# Substitutions in an antibody Fv against a DUF3717 protein

The target was a DUF3717 domain-containing protein from Chromobacteriaceae, and the sequence used may cover only one domain. The site was mainly helical, with adjoining loops. All structures and binding outcomes here were predicted by computation, not measured in an experiment.

Target sequence: MERITIQELQRAIGRCIHAEQKEPYRLPADASKMANVFGQMIYYQVDSWPVDDMKASEVEAFLRWKH

Starting Fv: VH: EVQLVESGGGLVRPGRSLRLSCTVSGFTLGIYQISWVRQAPGKGLEWISFINIGKYDATKEYAASVKGRFTISRDDSKNIAYLQMNSLKTEDTAVYYCTRFNYGLGDYFTLGPMDVWGQGTTVTVSS VL: DIQMTQSPSSLSASVGDRVTITCRTSQDIVLFLAWYQQKPGKAPKLLIFDATKLQTGVPSRFSGSGSGTVFTLTISSLQPEDFAAYYCQQLYETPYTFGQGTRLEIK

Co-folded model of the target and the binder:
């Protein structure tokens, strides 16, 4: 996996929120890490992001929730 | 304040082409995904096309019913999205809506429901 | 493609009734489901997103529930303005398919 798409990231975030969110408006830790990458994609107006440009903790969070 | 307005509908014969426009106001188009959804007379809603965000080569997706005949595009500098409809068939007769996906960067993190819809423009394809 | 099946296809009810509309999906879509209301001659209006979250300005008598493959829209006390068509839509993957719709009529 060389790049992740914005749709893949959104789905992973959604899975994490569905499984772990305990209170409204408070993101689980993994969702928060992935949300940082999502915010950068929106800022730069791109629909995919290089894995090499992600922090290790962000990659690990995505890998835990990509499926 | 946030608004989408479709235009370019009309009556055409089969095999002809039409270009629909979706003009947006009250928001910056460039950071939103756009879809076209149609509704044949007396029928339900059918998603037909989607264009992603992207400065250069935004990805596009199509329903099988229109793939190869319709092309979605966007001009973010003008705040307009388009649907080029070629080789029109009678089964393409419908009201065509453009819609915005809201990514929900505020309090919600979501894929973006279709939160704003235009009023629709009617396309009638008839011999 | 993900098939979306709504039930019932049509429903008659009285003002004040509790109404439930079900949407079943051909595969797990987690929570990526929206509900829309459409009145004759008008564009659809978003009611519920992410299966359970109420869109701003939508009355609290509307609620959504479910996850995975079965989702419901509930109207707790039907009002005259609620007689309309209702559609579910999955937003998990393209094509972002809709259910066939449910027509809610006054009894």
């Amino acid at each position: 996996m060389e790049r992740i798409t914005i749709q893949e990231l959104q789905r992973a975030i959604g899975r994490c929120i569905h499984a772990e969110q305990k209170e409204p408006y408070r993101l689980p830790a993994d969702a928060s890490k992935m949300a940082n990458v999502f915010g950068q994609m929106i800022y730069y107006q791109v629909d995919s992001w290089p894995v090499d440009d992600m922090k290790a903790s962000e990659v690990e969070a995505f890998l835990r929730w990509k499926h | 304040e946030v608004q989408l307005v479709e235009s370019g509908g009309g009556l055409v014969r089969p095999g002809r082409s039409l270009r629909l426009s979706c003009t947006v106001s009250g928001f910056t188009l460039g950071i939103y995904q756009i879809s076209w959804v149609r509704q044949a007379p007396g029928k339900g809603l059918e998603w037909i096309s989607f264009i992603n965000i992207g400065k250069y080569d935004a990805t596009k997706e199509y329903a099988a019913s229109v793939k190869g005949r319709f092309t979605i595009s966007r001009d973010d500098s003008k705040n307009i999205a388009y649907l080029q409809m070629n080789s029109l068939k009678t089964e393409d007769t419908a009201v065509y809506y453009c819609t915005r996906f809201n990514y929900g960067l505020g309090d919600y993190f979501t894929l973006g429901p279709m939160d704003v819809w235009g009023q629709g423009t009617t396309v009638t394809v008839s011999s | 493609d993900i098939q979306m099946t709504q039930s019932p296809s049509s429903l008659s009810a009285s003002v004040g009734d509790r109404v439930t509309i079900t949407c079943r999906t051909s595969q797990d879509i987690v929570l990526f489901l929206a509900w829309y209301q459409q009145k004759p001659g008008k564009a659809p209006k978003l009611l519920i997103f992410d299966a359970t979250k109420l869109q701003t300005g939508v009355p609290s008598r509307f609620s959504g529930s479910g996850s995975g493959t079965v989702f419901t829209l509930t109207i707790s006390s039907l009002q005259p303005e609620d007689f309309a068509a209702y559609y579910c839509q999955q937003l998990y993957e393209t094509p972002y398919t809709f259910g066939q719709g449910t027509r809610l009529e006054i009894k």

Numbering runs sequentially along each chain. Antibody residues are marked heavy or light, and unmarked residues belong to the target. "The parent" means the best design at the time of each trial.

## Trial 1: heavy tyrosine 108 to leucine

Changing heavy tyrosine 108 to leucine in CDR-H3 left predicted binding about the same, and the parent was kept. The tyrosine had rested against Tyr25, whereas leucine found no steady partner. Heavy Asp107 also lost Tyr25 and heavy Tyr103 lost Ile6, suggesting that these contacts contributed little.

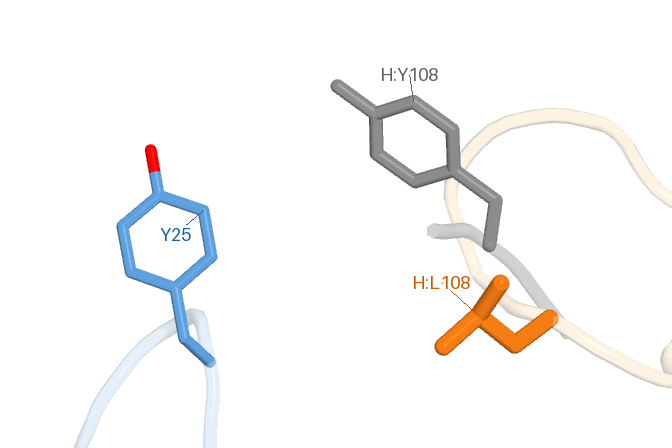
Heavy tyrosine 108 to leucine beside Tyr25, with the old side chain gray, the new one orange and the target blue. In every panel, a dashed line is a polar contact in that particular model; a bond that most other predictions lack is treated as absent in the text.

## Trial 2: heavy glutamine 33 to glutamate

Heavy glutamine 33 to glutamate, in CDR-H1, was predicted to be neutral and was not retained. Glutamine had grazed Ile6 and Gln7, and glutamate grazed only Gln7. The new charge probably engaged the target too little to matter.

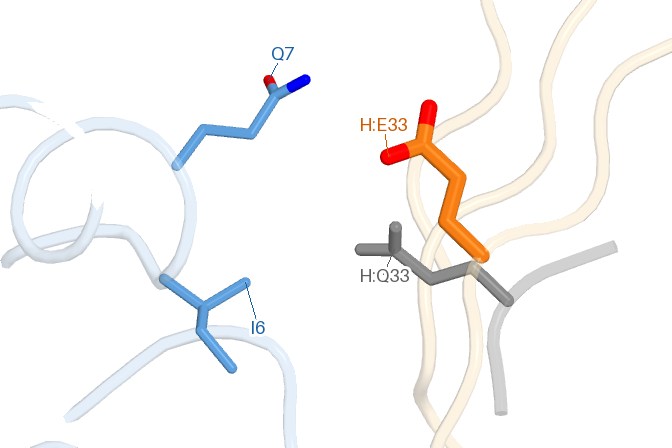
Heavy glutamine 33 to glutamate, with Ile6 and Gln7.

## Trial 3: heavy leucine 111 to glutamine

With heavy leucine 111 changed to glutamine, the design scored about level with the parent, which stayed. This CDR-H3 position lost its packing against Gln10, and heavy Phe109 lost Phe38. The contacts do not explain why those losses were tolerated.

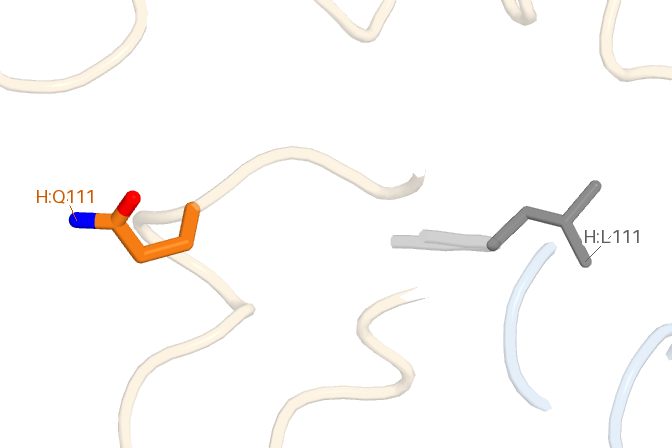
Heavy leucine 111 to glutamine, with the old binder superimposed on the new pose.

## Trial 4: heavy phenylalanine 109 to valine

Predicted affinity was essentially unchanged by heavy phenylalanine 109 to valine, so the parent remained. The CDR-H3 ring had covered a hydrophobic patch formed by Ile13, Ala35 and Phe38. Valine still reached Ile13 and Phe38, so a smaller nonpolar group apparently sufficed.

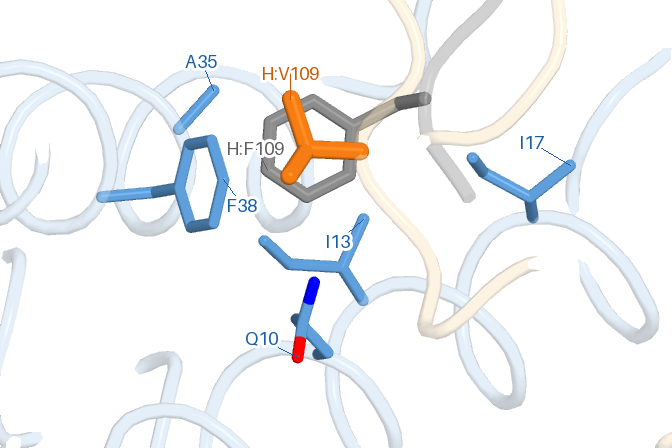
Heavy phenylalanine 109 to valine, with Gln10, Ile13, Ile17, Ala35 and Phe38.

## Trial 5: light tyrosine 92 to arginine

Light tyrosine 92 to arginine, in CDR-L3, reduced predicted binding and was dropped. Tyrosine had lain against Arg11 and hydrogen-bonded to Arg15, with a backbone hydrogen bond to Arg11 as well. The variant could not be placed reliably, plausibly because it exchanged a well-fitted ring for a positive charge beside those arginines.

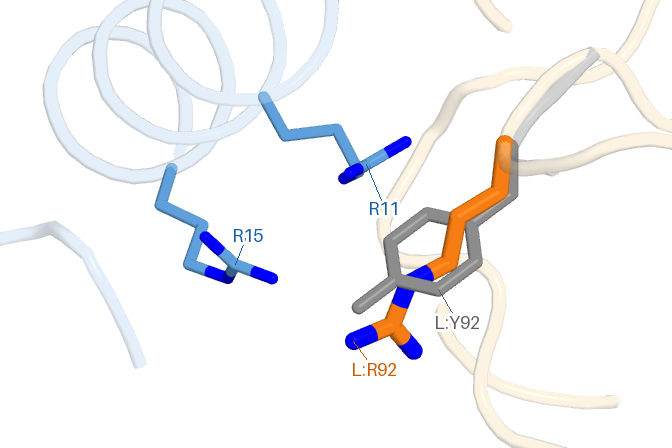
Light tyrosine 92 to arginine, overlaid on the parent's pose beside Arg11 and Arg15.

## Trial 6: heavy phenylalanine 109 to aspartate

Heavy phenylalanine 109 to aspartate was predicted to be deleterious and was discarded. The ring had contacted Ile13, Ala35 and Phe38, but the variant yielded no dependable binding geometry. Since valine had been tolerated, the likely problem was the cost of burying a carboxylate against nonpolar residues.

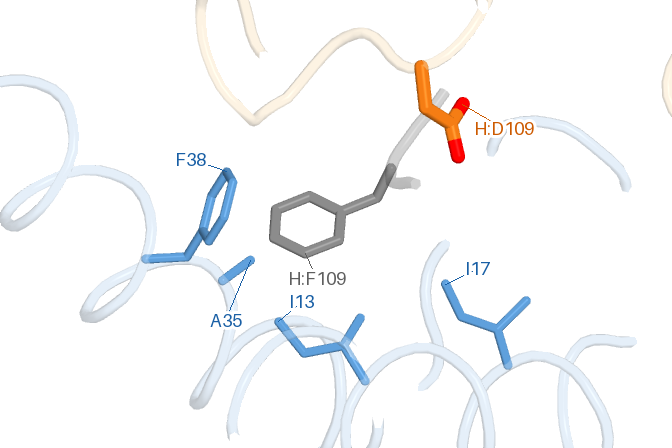
Heavy phenylalanine 109 to aspartate, overlaid on the parent's pose with Ile13, Ile17, Ala35 and Phe38.

## Trial 7: heavy asparagine 52 to serine

Heavy asparagine 52 to serine, in CDR-H2, increased predicted affinity and gave a new parent. Asparagine had leaned on Asp47, whereas serine hydrogen-bonded to Gln7. Heavy Phe109 exchanged Ala35 for Ile17, and heavy Tyr103 lost Ile6. A compact hydroxyl side chain may have fitted this polar spot better than the amide.

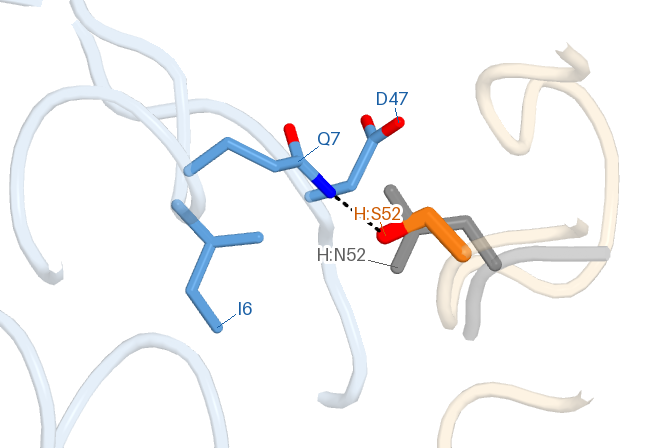
Heavy asparagine 52 to serine, with Ile6, Gln7 and Asp47.

## Trial 8: heavy serine 52 to tyrosine

Heavy serine 52 to tyrosine scored below the parent, so serine stayed. The parent had a hydrogen bond to Gln7 here, while the variant's placement was uncertain. Tyrosine also carries a hydroxyl, but on a ring that was probably too bulky.

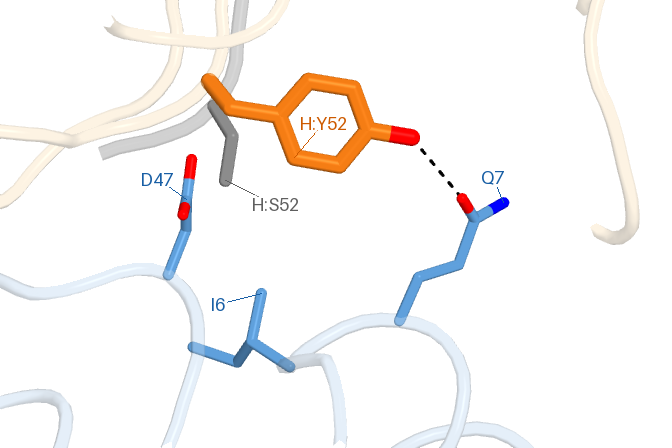
Heavy serine 52 to tyrosine, with Ile6, Gln7 and Asp47.

## Trial 9: heavy serine 52 to lysine

Changing heavy serine 52 to lysine sharply decreased predicted affinity, and the parent was kept. No trustworthy complex emerged to show what replaced the bond to Gln7. Lysine's length may have outweighed any attraction to nearby Asp47.

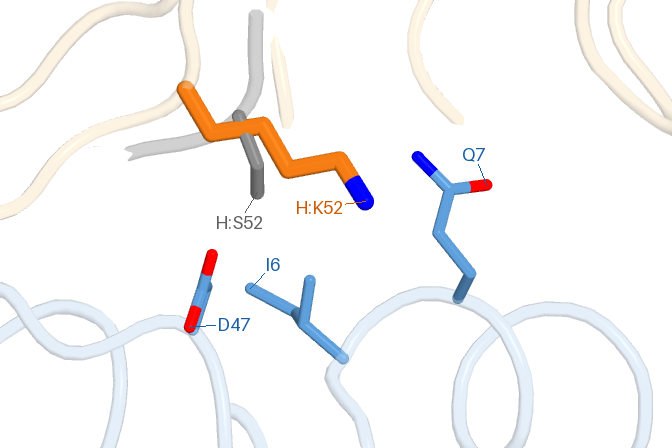
Heavy serine 52 to lysine, with Ile6, Gln7 and Asp47.

## Trial 10: heavy phenylalanine 101 to lysine

Heavy phenylalanine 101 to lysine, in CDR-H3, improved predicted binding and was carried forward. Phenylalanine had made no persistent target contact, but lysine hydrogen-bonded to Gln10. Light Phe32 also gained Gln10, while heavy Asp107 lost Tyr25 and heavy Phe109 lost Ile17. The benefit plausibly came from a long, flexible donor reaching the glutamine's amide.

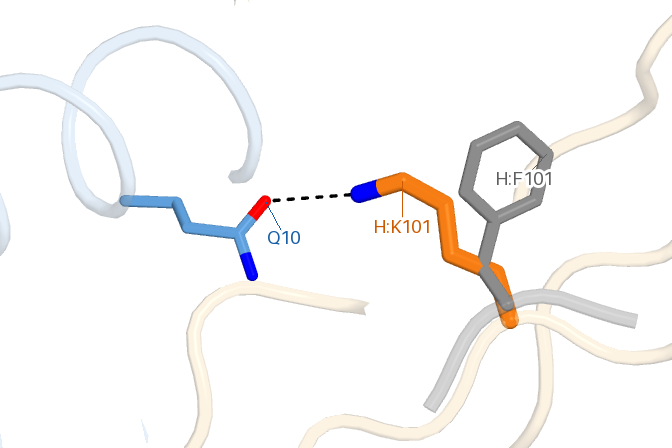
Heavy phenylalanine 101 to lysine, with Gln10.

## Trial 11: heavy isoleucine 53 to arginine

The substitution of heavy isoleucine 53 to arginine, in CDR-H2, scored far below the parent and was rejected. Isoleucine had nestled against Ile42, Gln45 and Val46. Arginine kept Ile42 and Gln45 and bonded to the Met41 backbone, but lost Val46.

Although heavy Phe109 gained Leu27 and Ala35, heavy Ile31 lost Ile42, heavy Tyr108 lost Tyr25, and the heavy Lys101 bond to Gln10 disappeared. A long, charged residue on this largely nonpolar surface seemed to disturb the wider interface.

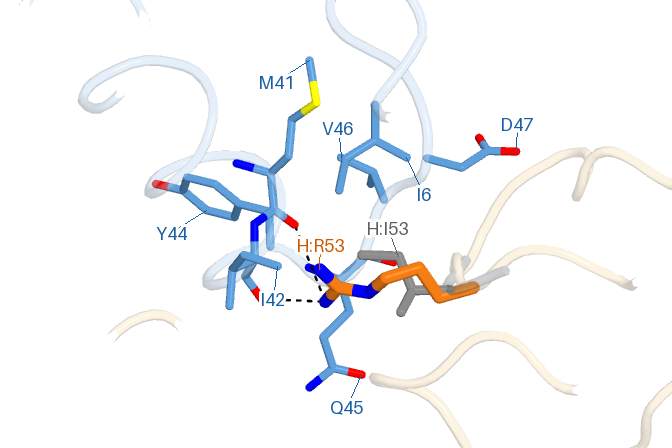
Heavy isoleucine 53 to arginine, with neighbors including Met41, Ile42, Gln45 and Val46.

## Trial 12: light phenylalanine 32 to leucine

Light phenylalanine 32 to leucine, in CDR-L1, decreased predicted affinity and was not kept. The ring had spanned Gln10, Arg11 and Gly14, whereas leucine reached only Arg11. Heavy Leu111 shifted from Gly14 to Gln10, and heavy Ser52 and heavy Ile53 gained packing with Asp47. Glycine leaves an open patch on a helix, which a flat ring may cover better.

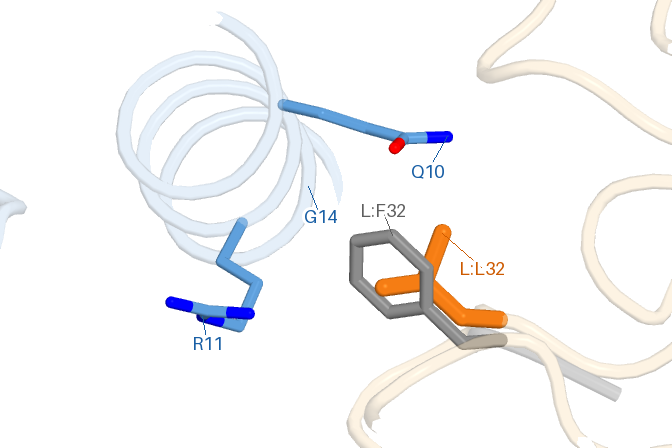
Light phenylalanine 32 to leucine, with Gln10, Arg11 and Gly14.

## Trial 13: heavy tyrosine 103 to phenylalanine

Heavy tyrosine 103 to phenylalanine, in CDR-H3, was predicted to be neutral, leaving the parent in place. The ring kept Ile6, Phe38 and Ile42 and added Gln10, while heavy Phe109 gained Leu27. The hydroxyl appeared dispensable on this hydrophobic surface.

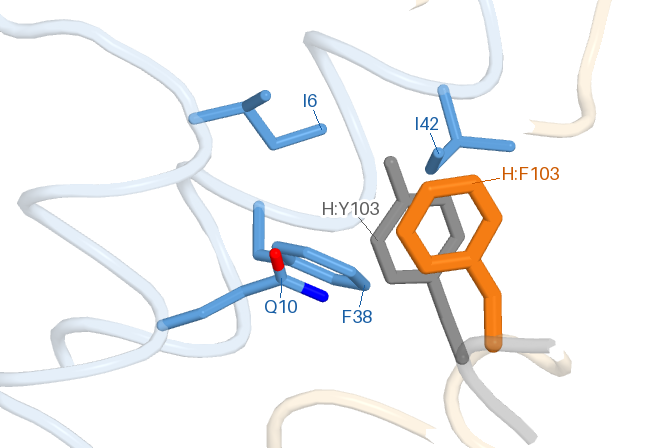
Heavy tyrosine 103 to phenylalanine, with Ile6, Gln10, Phe38 and Ile42.

## Trial 14: light phenylalanine 32 to methionine

When light phenylalanine 32 was changed to methionine, predicted binding was reduced and the parent stayed. Like leucine, methionine held Arg11 but lost Gln10 and Gly14. Heavy Ser52 and heavy Ile53 settled against Asp47, but the hydrogen bond that the serine had by then formed with it was lost. Together, these substitutions suggested that ring shape mattered beyond hydrophobicity.

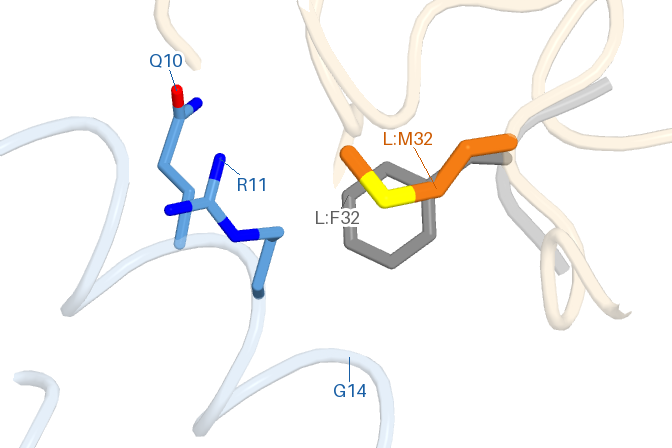
Light phenylalanine 32 to methionine, with Gln10, Arg11 and Gly14.

## Trial 15: heavy proline 113 to glycine

Heavy proline 113 to glycine, in CDR-H3, greatly increased predicted affinity, and the variant became the parent. Neither residue touched the target consistently. However, heavy Leu105 gained Phe38, and heavy Phe109 gained Gln10 and Ile17. Removing proline's backbone constraint may have let the loop settle more closely onto the helices.

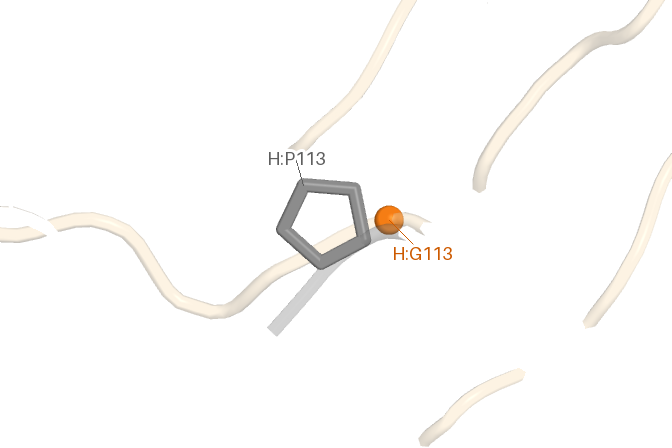
Close-up of heavy proline 113 to glycine.

## Trial 16: heavy serine 52 to lysine

On this parent, heavy serine 52 to lysine was predicted to be strongly deleterious and was discarded. Serine had hydrogen-bonded to Asp47, whereas lysine only brushed Ile6, Gln7 and Asp47. Heavy Ile31 lost Ile42, heavy Phe50 lost Gln7, and heavy Thr59 lost its backbone bond to Asp47. These losses were consistent with a long side chain pushing its neighbors away from the target.

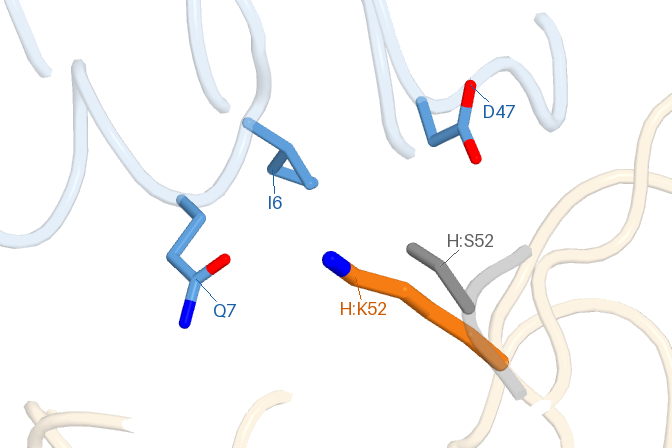
Heavy serine 52 to lysine, shown with Ile6, Gln7 and Asp47.

## The final design

The best design came from trial 15 and scored far above the start, with a confidently predicted interface. It carried three heavy-chain substitutions: asparagine 52 to serine, phenylalanine 101 to lysine and proline 113 to glycine.

Final Fv: VH: EVQLVESGGGLVRPGRSLRLSCTVSGFTLGIYQISWVRQAPGKGLEWISFISIGKYDATKEYAASVKGRFTISRDDSKNIAYLQMNSLKTEDTAVYYCTRKNYGLGDYFTLGGMDVWGQGTTVTVSS VL: DIQMTQSPSSLSASVGDRVTITCRTSQDIVLFLAWYQQKPGKAPKLLIFDATKLQTGVPSRFSGSGSGTVFTLTISSLQPEDFAAYYCQQLYETPYTFGQGTRLEIK

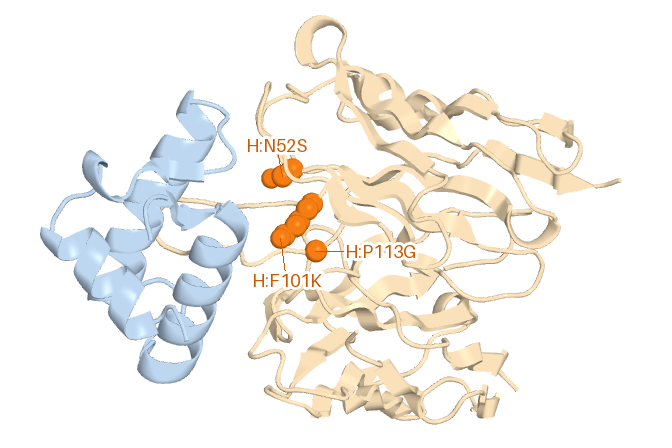
The final complex, with the target pale blue, the binder pale orange and the side chains that differ from the start as orange spheres.

## What this target wants from a binder

The predictions favored nonpolar side chains over the hydrophobic surface. Heavy Phe109 covered Ile13, Ile17, Leu27, Ala35 and Phe38, heavy Tyr103 met Phe38 and Ile42, and heavy Ile53 lay against Ile6, Ile42, Gln45 and Val46. Valine at heavy 109 and phenylalanine at heavy 103 were tolerated in earlier parents.

At the polar positions, they favored a small serine at heavy 52, bonding to Asp47 alongside heavy Thr59, and lysine at heavy 101 reaching Gln10. Heavy Thr110 and heavy Leu111 added backbone bonds to Gln10, while glycine at heavy 113 seemed to help indirectly. On the light chain, they favored aromatic rings, with light Phe32 across Gln10, Arg11 and Gly14, and light Tyr92 against Arg11 and Arg15.

The predictions argued against bulk at heavy 52, arginine at heavy 53 or light 92, aspartate at heavy 109, and leucine or methionine at light 32.